Side-chain substitutions in a minibinder against AcpXL

The target is the acyl carrier protein AcpXL: MNESVERQLYEIIAKQSGVDASAITPQSTLKDLGVDSLTAIETIFEIEEHFGVTLPDRDPNFDTDSVQGLATALQQALDGAAAAPGAA

The starting binder is: MEEEEEIKNALIEIKELMRGLPVEVLVQVRDKLLSMSPEEQVEEAKKFIRGVARDDPNRDRYVEVVEKYGSRFVNFFLEVVKDLISQMQ

Backbone model:
């Protein structure tokens, strides 16, 4: 993942969770950061709007969604947008 | 963002309606939805939401949001249900 993209992702999560970006790790979950389900939904929409992508469906098990899982989903969406033949 | 607002507003209101249900009902709908295909989930979510909002003037709007956004709505709805169960237990 591009370091700038990763930094921007962490900043969005920090903004939505109220936890300083320096305290967020790849193993953190939105639940552990104190994000309730509605705020988690807002976080997903913010990521999508900021990066101009649609994230793949998230695992329905909210408790296991880690920051690394979000980063992977974002990278997949960014890769699909860049490589998509119809994106031109 | 019309999609975001429609989904969030419906979920906020539906969550408040679900707070009035026994936690056992929420566990049941969670388990049922998790066992279903995406298409089955949409129909089951519509049925459940129609029932919980039966006396709410916004019932038809909630059902319309489920129909409009389908599986994307249901995935967020499931997260709300799981969160409520956690808070109620």
């Amino acid at each position: 993942m591009n370091e700038s993209v990763e930094r921007q992702l962490y900043e969005i999560i920090a903004k939505q969770s109220g936890v300083d970006a320096s305290a967020i790790t790849p193993q953190s979950t939105l639940k552990d950061l104190g994000v309730d389900s509605l705020t988690a939904i807002e976080t997903i929409f913010e990521i999508e709007e900021h990066f101009g992508v649609t994230l793949p469906d998230r695992d329905p098990n909210f408790d296991t969604d880690s920051v690394q899982g979000l980063a992977t989903a974002l990278q997949q969406a960014l890769d699909g947008a860049a490589a998509a033949p119809g994106a031109a | 963002m019309e999609e975001e607002e429609e989904i969030k507003n419906a979920l906020i209101e539906i969550k408040e309606l679900m707070r009035g249900l026994p936690v056992e009902v929420l566990v049941q709908v969670r388990d049922k939805l998790l066992s279903m295909s995406p298409e089955e989930q949409v129909e089951e979510a519509k049925k459940f939401i129609r029932g919980v909002a039966r006396d709410d003037p916004n019932r038809d709007r909630y059902v319309e949001v489920v129909e409009k956004y389908g599986s994307r709505f249901v995935n967020f709805f499931l997260e709300v249900v799981k969160d409520l169960i956690s808070q109620m237990q």

All structures and binding outcomes described here are computational predictions, and none has been measured.

1. Binding is modelled for E79->Y, which is predicted to help. In helix 5 of the binder, the glutamate only grazes target S37. The tyrosine packs against target A40, I44, P60 and F62 and forms a hydrogen bond with D65. The gain probably comes from a ring that spans nonpolar groups on a target helix and loop while offering its hydroxyl to a carboxylate. This variant becomes the incumbent, the design on which further substitutions are made.

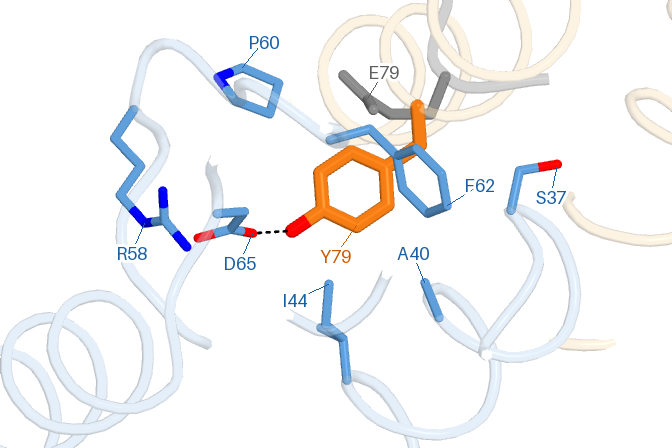
E79->Y, with the old side chain in gray, the new one in orange and target residues, including A40, I44, P60, F62 and D65, in blue. These views use one predicted model apiece and draw its polar contacts as dashes; the discussion ignores those that don't recur across predictions.

2. The F76->I variant is predicted to bind far less strongly than the incumbent. Binder F76, a turn from Y79 in helix 5, rests on target I41, I44 and F45. With isoleucine, no reliable bound arrangement emerges. The shorter, branched side chain presumably cannot cover this hydrophobic patch as the ring does, and F76 stays.

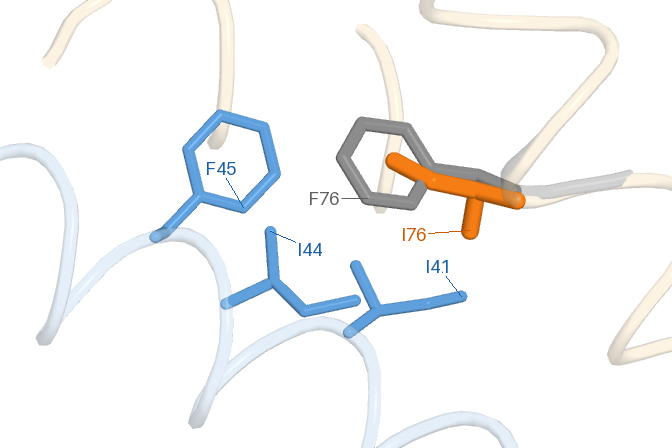
F76->I, superimposed on the incumbent's pose, beside target I41, I44 and F45.

3. With I12->V introduced, the computed affinity holds steady. Either side chain at this position in binder helix 1 lies against target L38, so the extra methyl group of isoleucine appears to contribute little. The incumbent is unchanged.

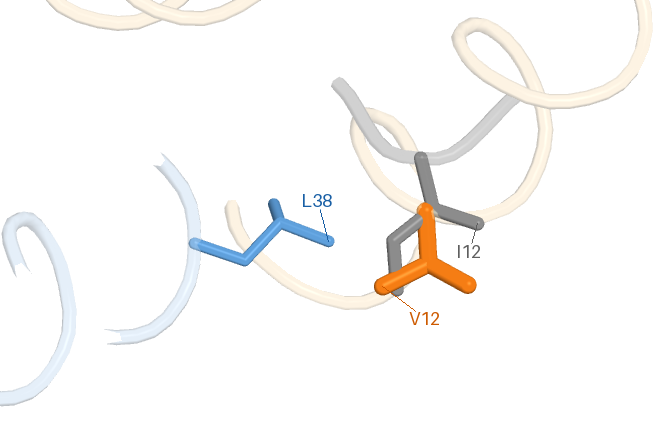
I12->V next to target L38.

4. Binding is evaluated for V80->L with K82->L, which together neither help nor hurt in the prediction. Both sit in binder helix 5, where position 80 makes only glancing contact before and after. At 82, leucine gives up the lysine's packing and backbone hydrogen bond with target P60, keeps N61 and reaches F62. This may be an even exchange, and neither substitution is kept.

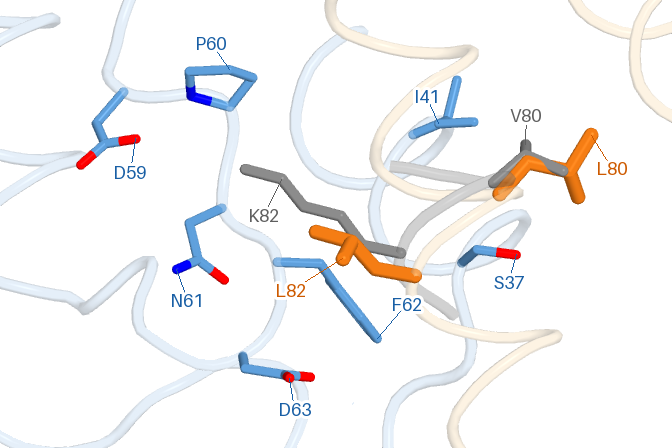
V80->L and K82->L near target S37, I41, P60, N61 and F62.

5. The variant carrying E4->F and N75->Y is expected to bind less strongly than the incumbent. In binder helix 1, F4 removes a negative charge near target E49 and lies against E42 as well as F45. In helix 5, Y75 reaches target I44 but forfeits the asparagine's hydrogen bond to D57 and its contact with P60. Binder Y79 and K82 also lose their packing on target P60, and binder K8 its packing on target E42. A looser hold on the target loop is a plausible cause, though neither substitution can be blamed alone.

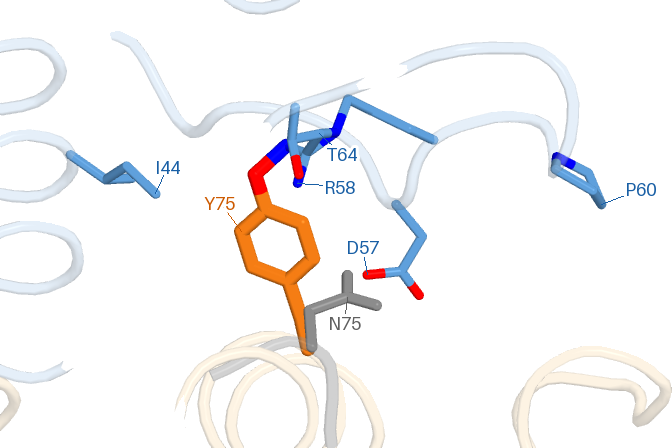
N75->Y among target I44, D57, R58 and P60.

6. With F76->I and Y79->W introduced, predicted affinity falls sharply. The binder cannot be placed with confidence, so its new contacts are unknown. The pair alters both helix 5 rings that meet at target I44. Since F76->I is already very damaging alone, the result says little about tryptophan at 79.

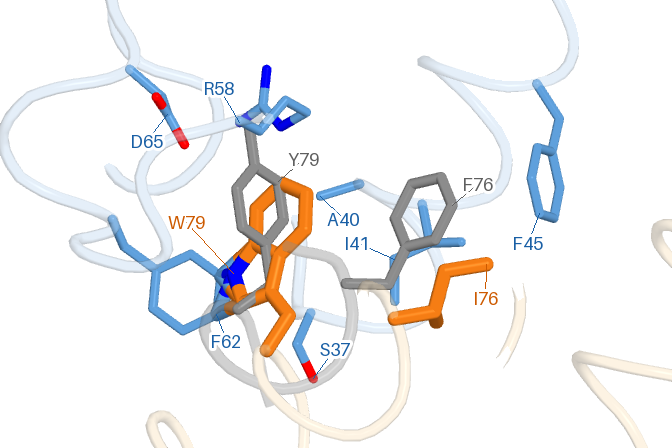
F76->I and Y79->W with target A40, I41, F45, F62 and D65.

7. Binding is modelled for E4->W with R72->K, a pair predicted to hurt. In the incumbent, binder E4 lies on target F45, and R72 of binder helix 5 forms a salt bridge with target E48. The variant yields no trustworthy complex. Lysine keeps the charge but may lack arginine's reach, or tryptophan may be too bulky at 4; the two effects cannot be separated.

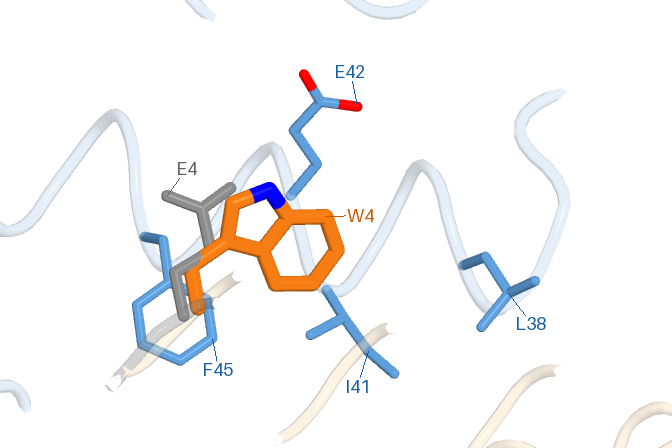
E4->W near target L38, I41, E42 and F45.

8. In the model, the variant with S71->V and K82->E seems to bind about as strongly as the incumbent. Binder position 71, in helix 5, only brushes target D57 with either side chain. E82 trades the lysine's contacts with target P60 and N61 for F62 and sits near the like charge of D63, while L34 of binder helix 2 picks up target P60. The new packing may offset the losses, and the incumbent stands.

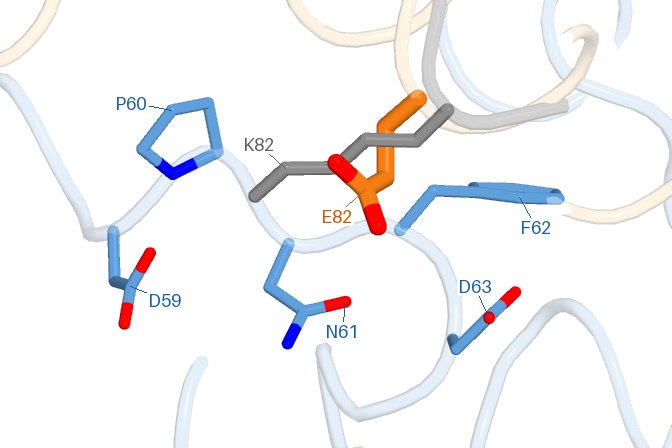
K82->E beside the target loop from D59 to D63.

9. With R72->I and F76->W introduced, computed affinity drops steeply, and the binding mode becomes uncertain. Isoleucine cannot form the salt bridge to target E48, and tryptophan may be too large for the space that phenylalanine occupies over target I41, I44 and F45. Either or both could be responsible.

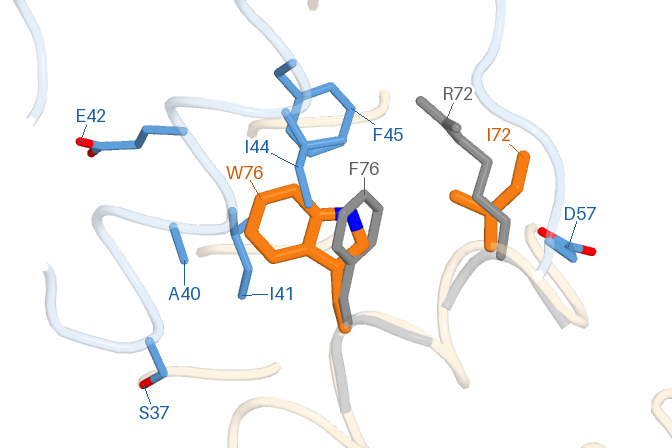
R72->I and F76->W, overlaid on the incumbent's pose, with target I41, I44, F45 and D57.

10. Binding is evaluated for F76->I with K82->H, which is predicted to hurt severely. No dependable structure shows whether histidine can take over the lysine's contacts with target P60 and N61. The outcome resembles that of F76->I alone, so loss of the phenyl ring is probably explanation enough.

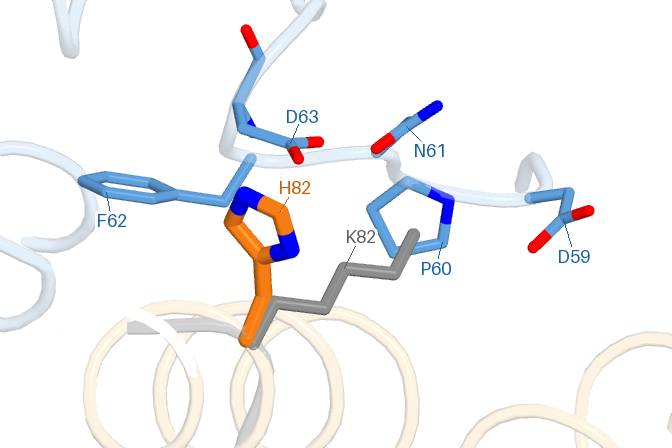
K82->H, placed in the incumbent's pose, beside target residues D59 to D63.

11. The variant combining S71->R and R72->V is expected to bind far more weakly than the incumbent, and its position on the target is unresolved. In effect, the binder's arginine moves back one residue. Neighbors in a helix point about 100 degrees apart, so R71 may be unable to replace the bridge from R72 to target E48, even though net charge is conserved.

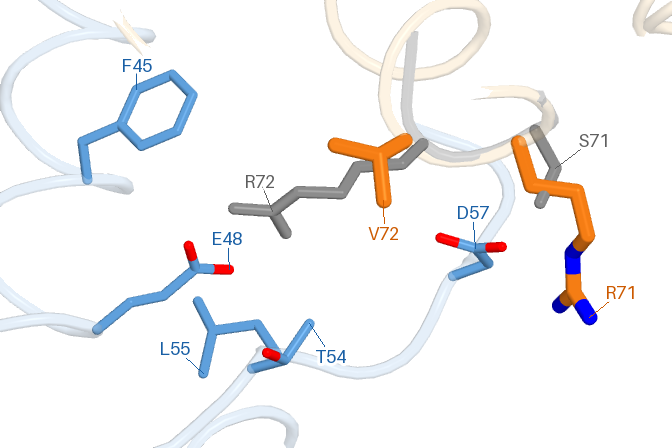
S71->R and R72->V, superimposed on the incumbent's pose, near target F45, E48 and D57.

12. With R72->L introduced, predicted affinity falls. Leucine touches target D57, but the salt bridge to E48 is gone. Although binder N75 gains a hydrogen bond to the backbone of target D57, binder Y79 loses its packing on target P60 and F62, and binder K82 its packing on P60. This single substitution suggests that R72 both supplies a charge pair and helps to seat helix 5. The arginine is retained.

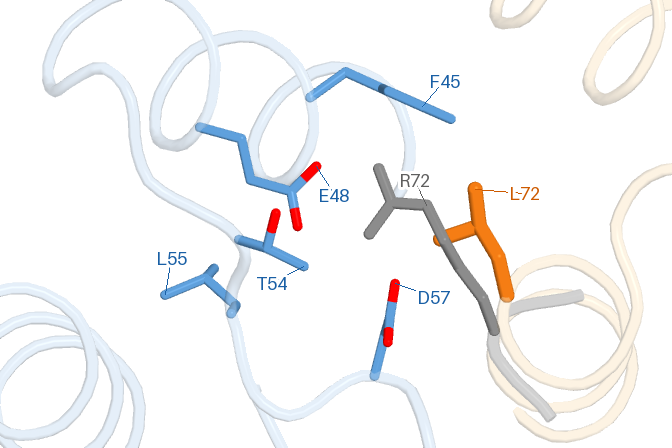
R72->L with target F45, E48, T54, L55 and D57.

13. Binding is modelled for K8->V with S71->N, which makes no clear difference to the prediction. In binder helix 1, V8 loses the salt bridge to target E42 but still packs against it and adds F45. N71 has no persistent partner, where serine had only a marginal one. The added nonpolar contact may compensate for the bridge, but neither substitution is carried forward.

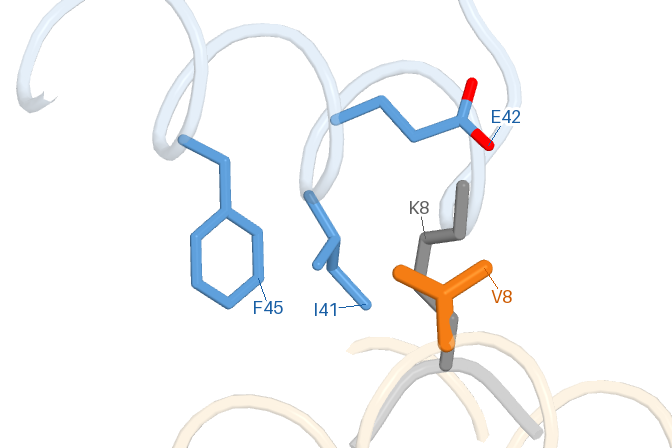
K8->V beside target I41, E42 and F45.

14. The variant with E4->R and K82->F is predicted to bind far more strongly than the incumbent. Binder R4 keeps the contact with target F45 and replaces a likely repulsion from E49 with salt bridges to both E46 and E49. Binder F82 gives up a backbone hydrogen bond but lays its ring against target P60 and N61. Elsewhere, binder K15 gains target L38 and binder Y79 gains target I41, while binder E3 leaves target F45. Better charge matching and ring packing may both contribute, and the pair passes into the new incumbent.

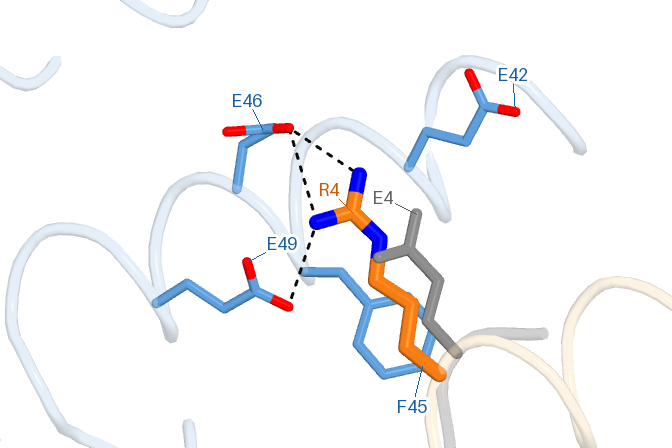
E4->R among target E42, F45, E46 and E49.

15. With F76->R and F82->I introduced, computed affinity falls a long way. Binder R76 still touches target I41 and F45 and even forms a salt bridge with E48, but it loses I44. Binder I82 only skims the target loop from P60 to D63. It appears that a new charge pair, even with binder E3 back on target F45, cannot repay the loss of both rings.

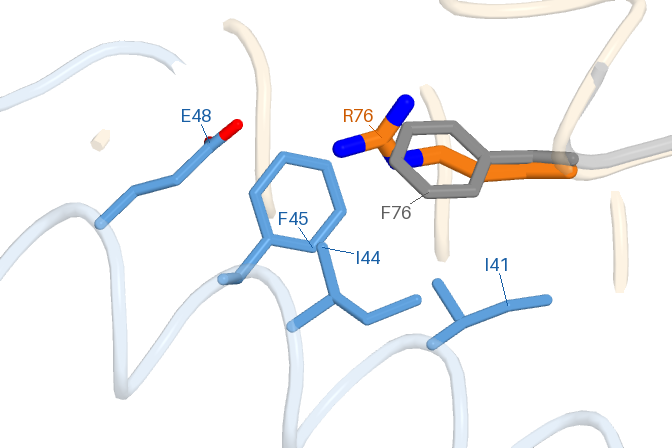
F76->R with target I41, I44, F45 and E48.

16. Binding is evaluated for M1->S with K8->T, which together are predicted to help. The binder's first residue scarcely reaches target E49 in either form. T8 exchanges the lysine's packing and salt bridge at target E42 for packing on F45. Binder E3 also regains target F45, and binder N75 settles against target D57. Closer packing around F45 may matter, but valine at 8 made a similar contact in a variant with no gain, so the contacts do not fully explain the result. This variant becomes the incumbent.

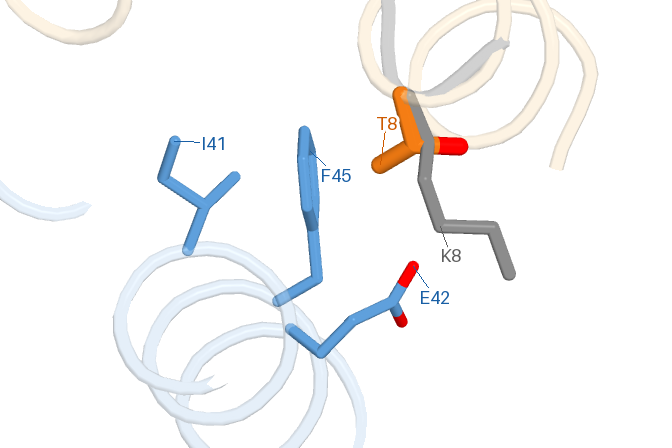
K8->T near target I41, E42 and F45.

17. The F82->S variant is expected to bind less strongly than the incumbent. Serine makes a hydrogen bond to the backbone of target F62 but gives up the packing on P60 and N61, and binder S71 loses a hydrogen bond to target D57. Aromatic rings often stack well on proline, and a small polar group seems a poor replacement here. F82 remains.

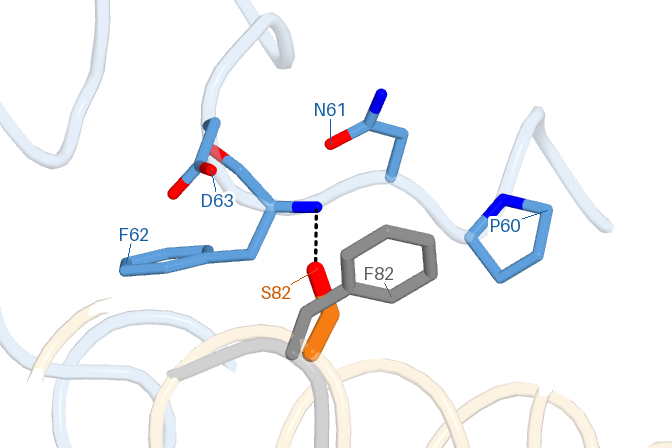
F82->S beside target P60, N61, F62 and D63.

18. With E3->L and D83->L introduced, predicted affinity declines greatly. In binder helix 1, L3 lies on target F45 as the glutamate does. In helix 5, L83 contacts target D36, S37 and F62 but cannot make the aspartate's hydrogen bonds to the side chain and backbone of S37. Binder T8 also shifts from target F45 to a hydrogen bond with E42, and binder Y79 loses target I41. The missing bonds to S37 are the likeliest cause, although D83->L is not tested alone.

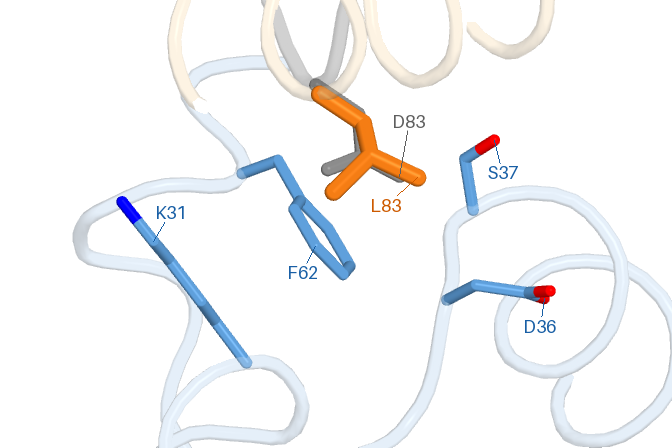
D83->L with target K31, D36, S37 and F62.

The best design is variant 16, which carries M1->S, E4->R, K8->T, E79->Y and K82->F. Its interface is modelled with confidence, and it is predicted to bind far better than the starting binder.

Its sequence is: SEEREEITNALIEIKELMRGLPVEVLVQVRDKLLSMSPEEQVEEAKKFIRGVARDDPNRDRYVEVVEKYGSRFVNFFLYVVFDLISQMQ

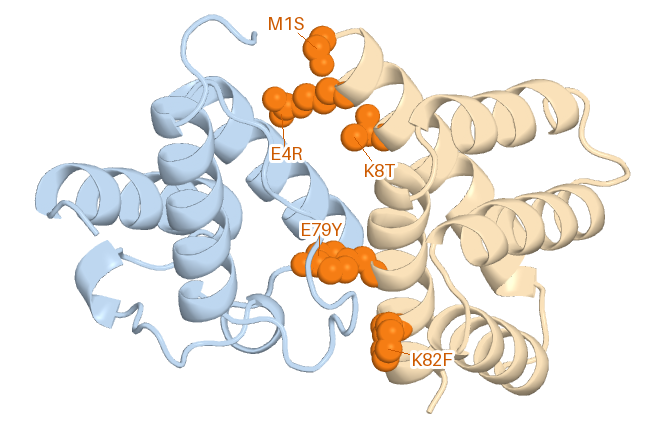
The final complex, with the target in pale blue, the binder in pale orange and the side chains that differ from the start as orange spheres.

Against AcpXL, the predictions favor aromatic side chains along binder helix 5. F76 covers target I41, I44 and F45. Y79 joins that helical surface to target P60 and F62 while hydrogen bonding to R58 and D65, and binder F82 rests on target P60 and N61. Polar anchors flank these rings, with arginine at 72 for target E48 and, less certainly, aspartate at 83 for target S37.

In binder helix 1, the favored design sets arginine at 4 against target E42, E46 and E49, and threonine at 8 against target F45, though each is tested only with a second substitution. Binder position 12 accepts isoleucine or valine against target L38, and the peripheral positions 71 and 80 appear to tolerate some change.

The predictions argue against replacing F76, since every variant that does so fares far worse, and against shrinking F82 to serine. They also disfavor the variants that put aliphatic side chains at the polar anchors or aromatic rings at position 4. Hydrophobic bulk seems useful where it meets the target's nonpolar patch and adjoining loop, while the target's helical glutamates appear better served by arginine.